# Substitutions in a minibinder against single-stranded DNA-binding protein

A loop tyrosine, offering both an aromatic ring and a hydroxyl group, is the most distinctive residue of this site on single-stranded DNA-binding protein. The site spans strands and loops, and the binder is a helical miniprotein of 68 residues.

Target sequence: MAGDTVITVVGNLTADPELRFTPSGVAVANFTVASTPRAFDKATGEWKDGEPLFLRCNVWKSAAENVAESLTKGTRVIVTGRLQQRSYEKDGEKLTSYELTVDEIGPSLRYATAKVNKVSRSSGGNTTATDDPWGGKPASSGGGFADEPPF

Starting binder sequence: GEEEEEEEIEEAEAELRSYAKALGPEMQAYLDKLMKAIKADPKIKTPGQVWDAGNTPFWDYYEKNYAQ

All structures, and all gains or losses in binding, are computed rather than measured. Each variant is compared with its parent, the best design up to that point.

## 1. Tyr19Trp

Tyr19Trp enlarges an aromatic residue in helix 1 of the starting binder, which has no reliable placement on the target. Seemingly, the variant's predicted affinity is lower than the parent's. Its placement is also uncertain, so no contacts explain the result, and Tyr19 stays.

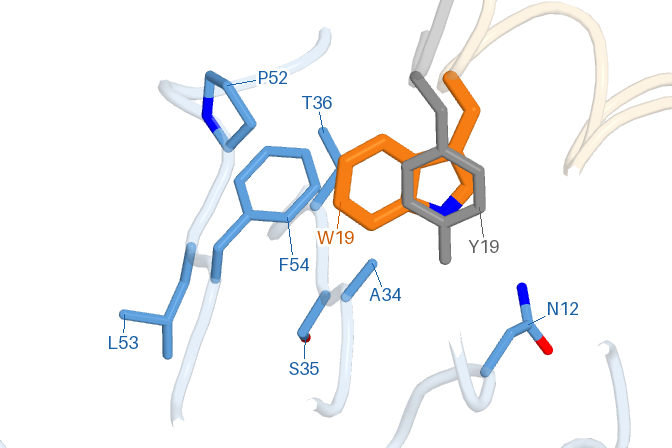
Tyr19Trp near target Ala34, Ser35, Thr36 and Pro52, with the old side chain gray, the new one orange and target residues blue. Each close-up shows one of several predicted models, with close polar atoms joined by dashes; the text follows the consensus of the predictions, so the two can differ.

## 2. Ser18Arg

Ser18Arg puts a long, positive side chain in helix 1, replacing a serine whose contacts cannot be assigned. The predicted effect on binding is an improvement. Arg18 lies against target Thr36, Arg38 and Asp49, and its added reach probably outweighs the cost of approaching the like charge of Arg38. The substitution is carried forward.

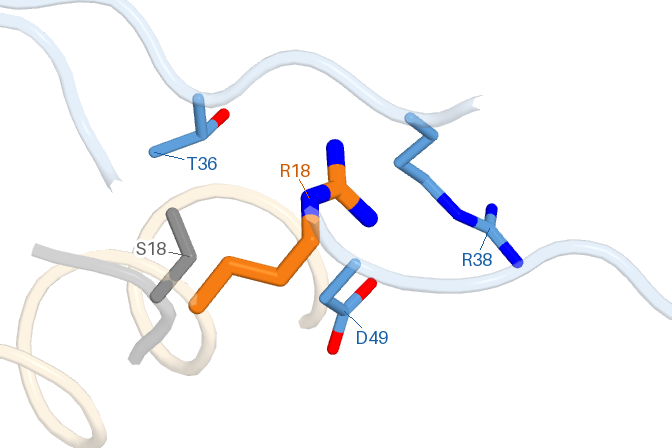
Ser18Arg beside target Thr36, Arg38 and Asp49.

## 3. Glu15Val

Glu15Val removes a helix 1 carboxylate that forms a salt bridge with target Arg76 and a hydrogen bond to target Tyr111. This amounts to a large downgrade in predicted binding. The variant has no well-defined position on the target, plausibly because valine can make neither polar interaction.

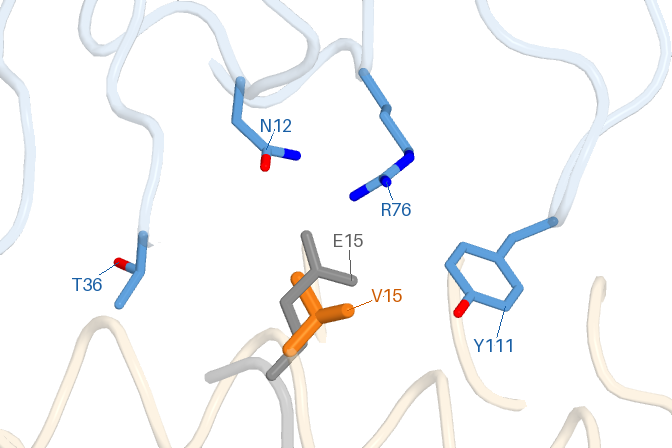
Glu15Val with target Arg76 and Tyr111.

## 4. Trp59Glu

Trp59Glu replaces a helix 3 indole that rests against target Asn12, Thr14, Ala34, Phe54, Lys73 and Gly74. The binder bearing it is predicted to underperform the parent by a wide margin. No dependable complex emerges, which suggests that a smaller, charged side chain cannot stand in for the broad ring.

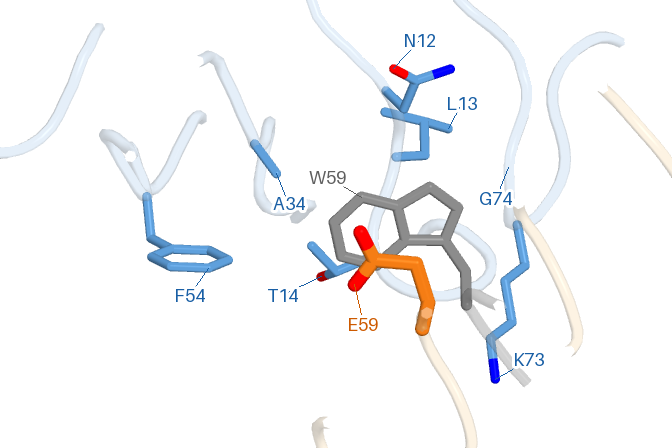
Trp59Glu among target Asn12, Thr14, Phe54 and Lys73.

## 5. Trp51His and Asn55Ser

Trp51His and Asn55Ser shrink neighboring side chains on helix 3. In the parent, Trp51 contacts target Asn12, Arg76 and Tyr111, while Asn55 touches target Gly74 and hydrogen-bonds to its backbone. For this variant, we expect binding to be much stronger than the parent's.

His51 retains contact with Tyr111, Ser55 preserves the interactions with Gly74, and both hydrogen-bond to target Asn12. Binder Pro47 also meets Tyr111. Better pairing with the Asn12 amide may explain the gain, although this comparison cannot divide the credit. Both substitutions are carried forward.

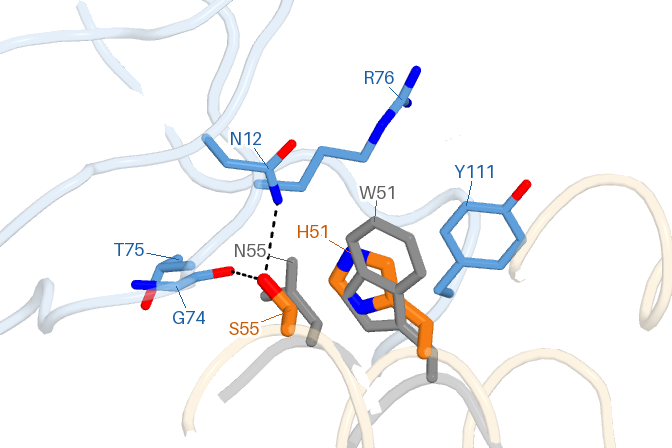
Trp51His and Asn55Ser near target Asn12, Gly74, Arg76 and Tyr111.

## 6. Tyr19Trp

Tyr19Trp now enters a parent in which Tyr19 lies against target Ala34, Ser35, Thr36 and Pro52 and hydrogen-bonds to the backbone of the first two. The computed binding verdict is strongly unfavorable. Trp19 still touches Ala34, Thr36 and Pro52, but the backbone bonds vanish and binder Tyr62 leaves target Thr14. Aromatic bulk apparently cannot replace a well-placed hydroxyl.

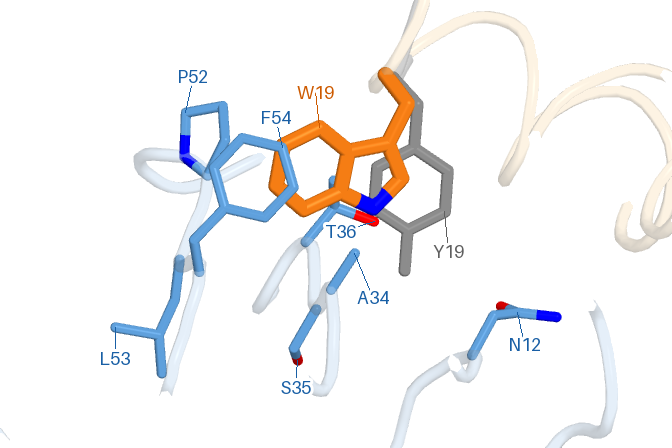
Tyr19Trp alongside target Ala34, Ser35, Thr36 and Pro52.

## 7. Thr56Val

Thr56Val exchanges a hydroxyl for a methyl group in helix 3, where Thr56 hydrogen-bonds to the backbone of target Lys73. The variant's predicted affinity appears about the same as the parent's. Val56 only grazes Lys73, so the lost bond probably contributes little. The parent is retained.

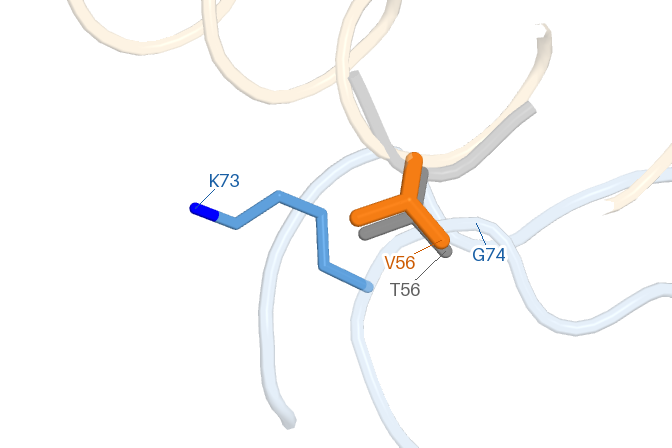
Thr56Val next to target Lys73 and Gly74.

## 8. Trp59Ser

Trp59Ser substitutes a small, uncharged residue for the ring spanning target Asn12, Thr14, Phe54 and their neighbors. The modelled effect on binding is a large reduction, and the binder's placement becomes unreliable. Since serine and glutamate both fare badly, loss of the ring is a likelier cause than charge alone.

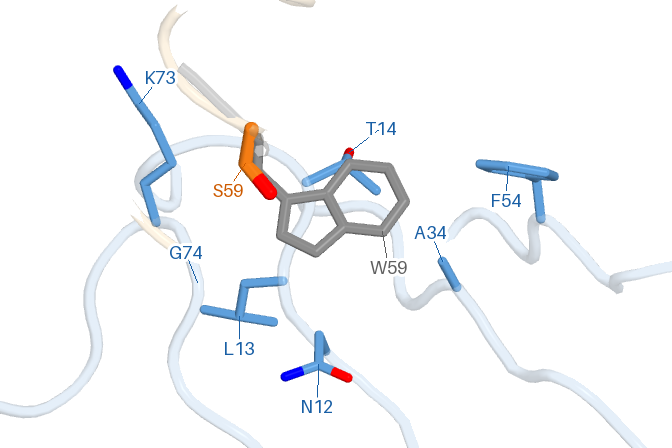
Trp59Ser, overlaid on the parent's pose, with target Asn12, Thr14, Phe54 and Lys73.

## 9. Glu15Val and Asp60Glu

Glu15Val and Asp60Glu alter residues that form salt bridges, Glu15 with target Arg76 and Asp60, in helix 3, with target Lys73. Together they represent a large downgrade in predicted binding.

Val15 merely brushes target Asn12, Glu60 touches Lys73 without a salt bridge, and binder Trp59 loses contact with that lysine. Glu15Val alone is damaging in an earlier parent and could account for the decline, leaving the effect of Asp60Glu unresolved.

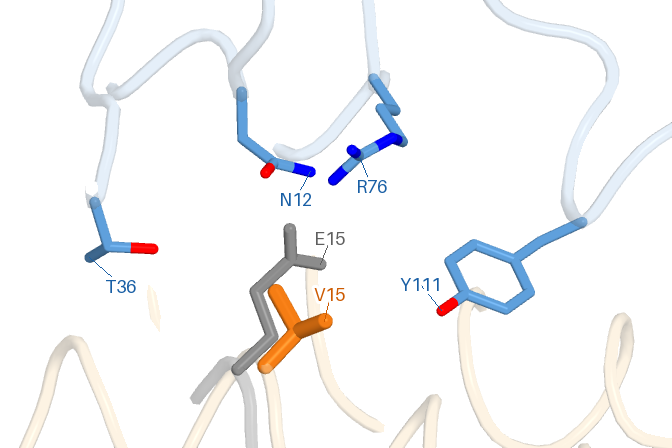
Glu15Val near target Asn12, Arg76 and Tyr111.

## 10. Leu16Phe

Leu16Phe enlarges a helix 1 residue with no consistent target contact. The binder bearing it is predicted to perform much like the parent. Phe16 likewise makes no lasting contact. Elsewhere, binder Tyr62 replaces binder Leu23 against target Phe54, and binder Ser55 loses its hydrogen bonds to the target. These shifts may be minor or may offset one another, and Leu16 stays.

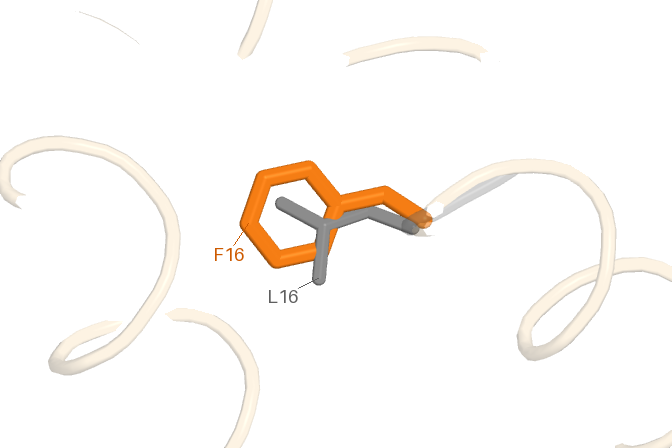
Leu16Phe, with no target residue near enough to be drawn.

## 11. Ala12Lys

Ala12Lys adds length and positive charge where helix 1 meets target Tyr111. For this variant, we expect much weaker binding than the parent's. No credible binding geometry results. The lysine may be awkward to accommodate beside the ring, or may be repelled by the site's arginines.

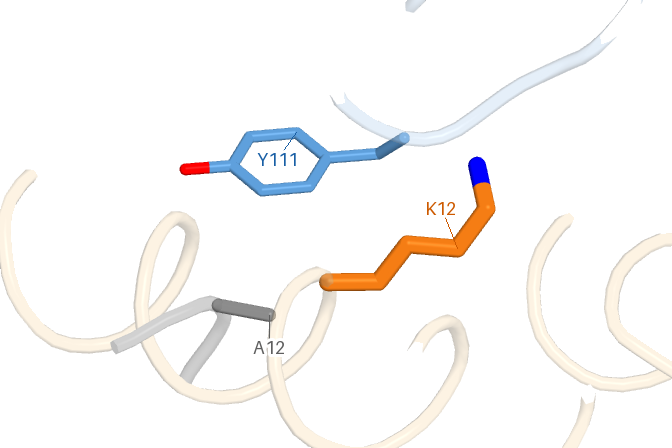
Ala12Lys beside target Tyr111.

## 12. Tyr19Arg and Asp60His

Tyr19Arg removes the phenol bonded to the backbone of target Ala34 and Ser35, and Asp60His removes the carboxylate paired with target Lys73. For the pair, the predicted binding verdict is strongly unfavorable. The complex is too uncertain for contacts to be read. Either loss could be responsible, as could a less negative binder facing several basic residues.

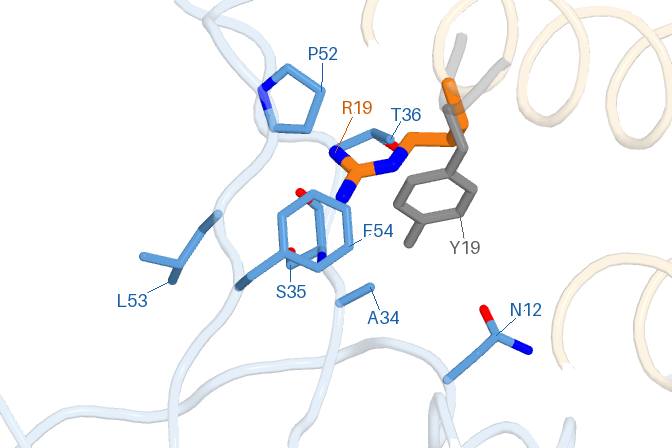
Tyr19Arg, overlaid on the parent's pose, with target Ala34, Ser35, Thr36 and Pro52.

## 13. Ser55Glu

Ser55Glu lengthens and charges the residue that hydrogen-bonds to target Asn12 and the backbone of target Gly74. The variant's computed affinity appears lower than the parent's. Glu55 touches both residues but bonds to neither, probably because its carboxylate reaches too far and cannot donate a hydrogen bond.

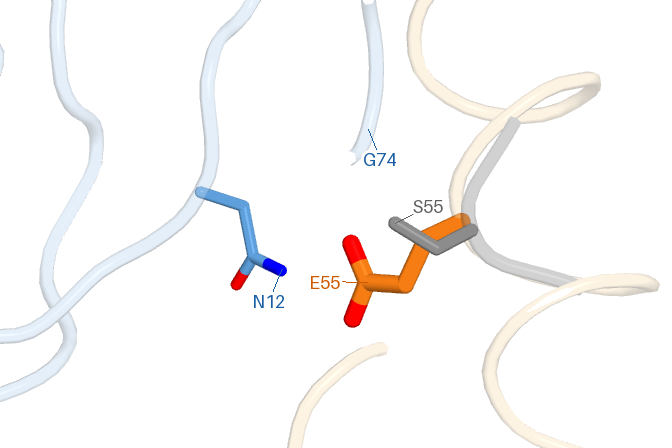
Ser55Glu with target Asn12 and Gly74.

## 14. Tyr62Phe

Tyr62Phe deletes the hydroxyl from a helix 3 ring that rests on target Thr14. The predicted effect on binding is essentially neutral. Phe62 keeps that contact, and binder Arg18 gains a salt bridge with target Asp49. The ring alone seems sufficient, but without a clear gain Tyr62 stays.

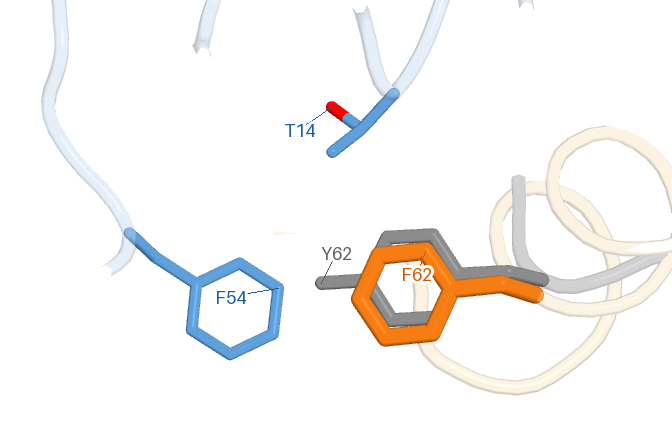
Tyr62Phe near target Thr14 and Phe54.

## 15. Glu63Tyr

Glu63Tyr replaces a helix 3 acid that touches target Ala15 and forms a salt bridge with target Lys73. It counts as a large downgrade in modelled binding. The binder no longer adopts a convincing position, suggesting that a neutral ring cannot make up for the charge pairing with Lys73.

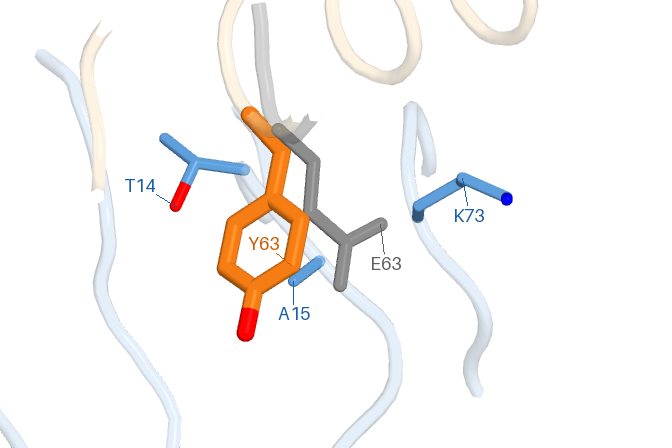
Glu63Tyr beside target Thr14, Ala15 and Lys73.

## 16. His51Trp

His51Trp restores the starting residue while keeping binder Ser55. In the parent, His51 hydrogen-bonds to target Asn12 and touches target Tyr111. The binder bearing tryptophan is predicted to underperform the parent.

Trp51 contacts target Asn12, Arg76 and Tyr111 and bonds to the backbone of target Gly74. Binder Glu15 gains packing against Arg76, while binder Tyr19 touches Asn12 and binder Trp59 hydrogen-bonds to it. However, positions 51 and 55 both lose their bonds to Asn12, which may matter more than the added contacts. This comparison supports a contribution from His51 itself.

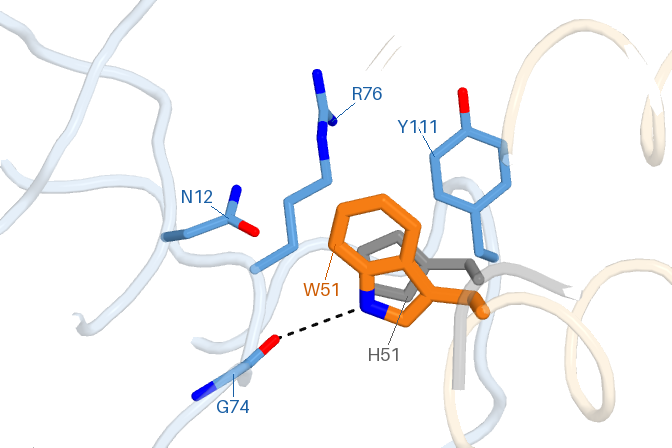
His51Trp among target Asn12, Gly74, Arg76 and Tyr111.

## 17. Ser55Tyr

Ser55Tyr places a bulky ring where serine bonds to target Asn12 and Gly74. We expect this variant to bind much more weakly than the parent. Tyr55 only rests against Asn12, and binder Pro47 separates from target Tyr111. Together with Ser55Glu, this suggests that the position has little room for a large side chain.

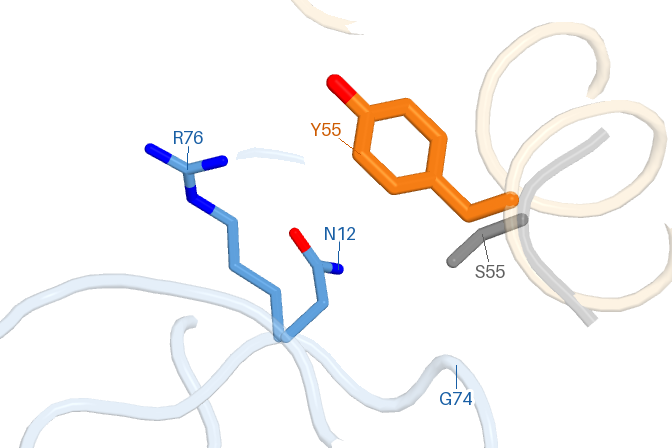
Ser55Tyr near target Asn12, Gly74 and Arg76.

## 18. Ala12Ile

Ala12Ile puts a branched hydrocarbon in place of the methyl group touching target Tyr111. The predicted binding verdict is favorable. Ile12 maintains that contact, although binder Pro47 loses its own with Tyr111. Given the result with lysine, the benefit likely comes from added nonpolar surface without charge. The substitution is carried forward.

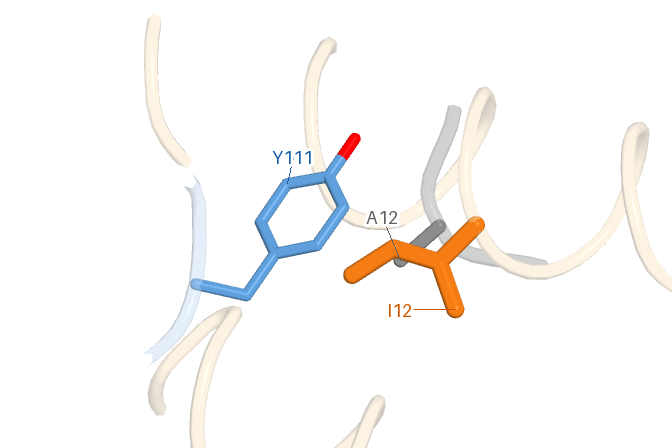
Ala12Ile beside target Tyr111.

## The final design and what the target favors

The best design overall is variant 18, which combines Ala12Ile, Ser18Arg, Trp51His and Asn55Ser. Its predicted binding is far better than that of the starting design, and its interface is modelled with confidence.

Final binder sequence: GEEEEEEEIEEIEAELRRYAKALGPEMQAYLDKLMKAIKADPKIKTPGQVHDAGSTPFWDYYEKNYAQ

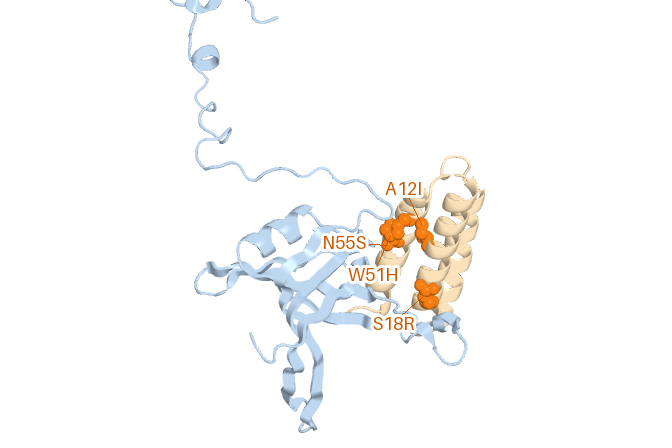
The final complex, with the target pale blue, the binder pale orange and side chains that differ from the start as orange spheres.

On binder helix 1, the predictions favor a branched nonpolar residue at 12 against target Tyr111 and glutamate at 15 opposite target Arg76. They also favor arginine at 18, which in the final model bonds to target Thr36 and Asp49, and tyrosine at 19, whose hydroxyl reaches the backbone of target Ala34 and Ser35.

On binder helix 3, they favor histidine at 51 and a small hydrogen-bond donor at 55, both facing target Asn12. Tryptophan at 59 supplies broad packing, and acids at 60 and 63 pair with target Lys73, although only 63 is tested alone. Binder positions 16, 56 and 62 tolerate the conservative substitutions tried.

The predictions disfavor lysine at binder position 12, loss of the acid at 15 or 63, and removal of the ring at 59. They also disfavor tryptophan at 19 or 51 and larger residues at 55, where added bulk comes at the expense of specific hydrogen bonds.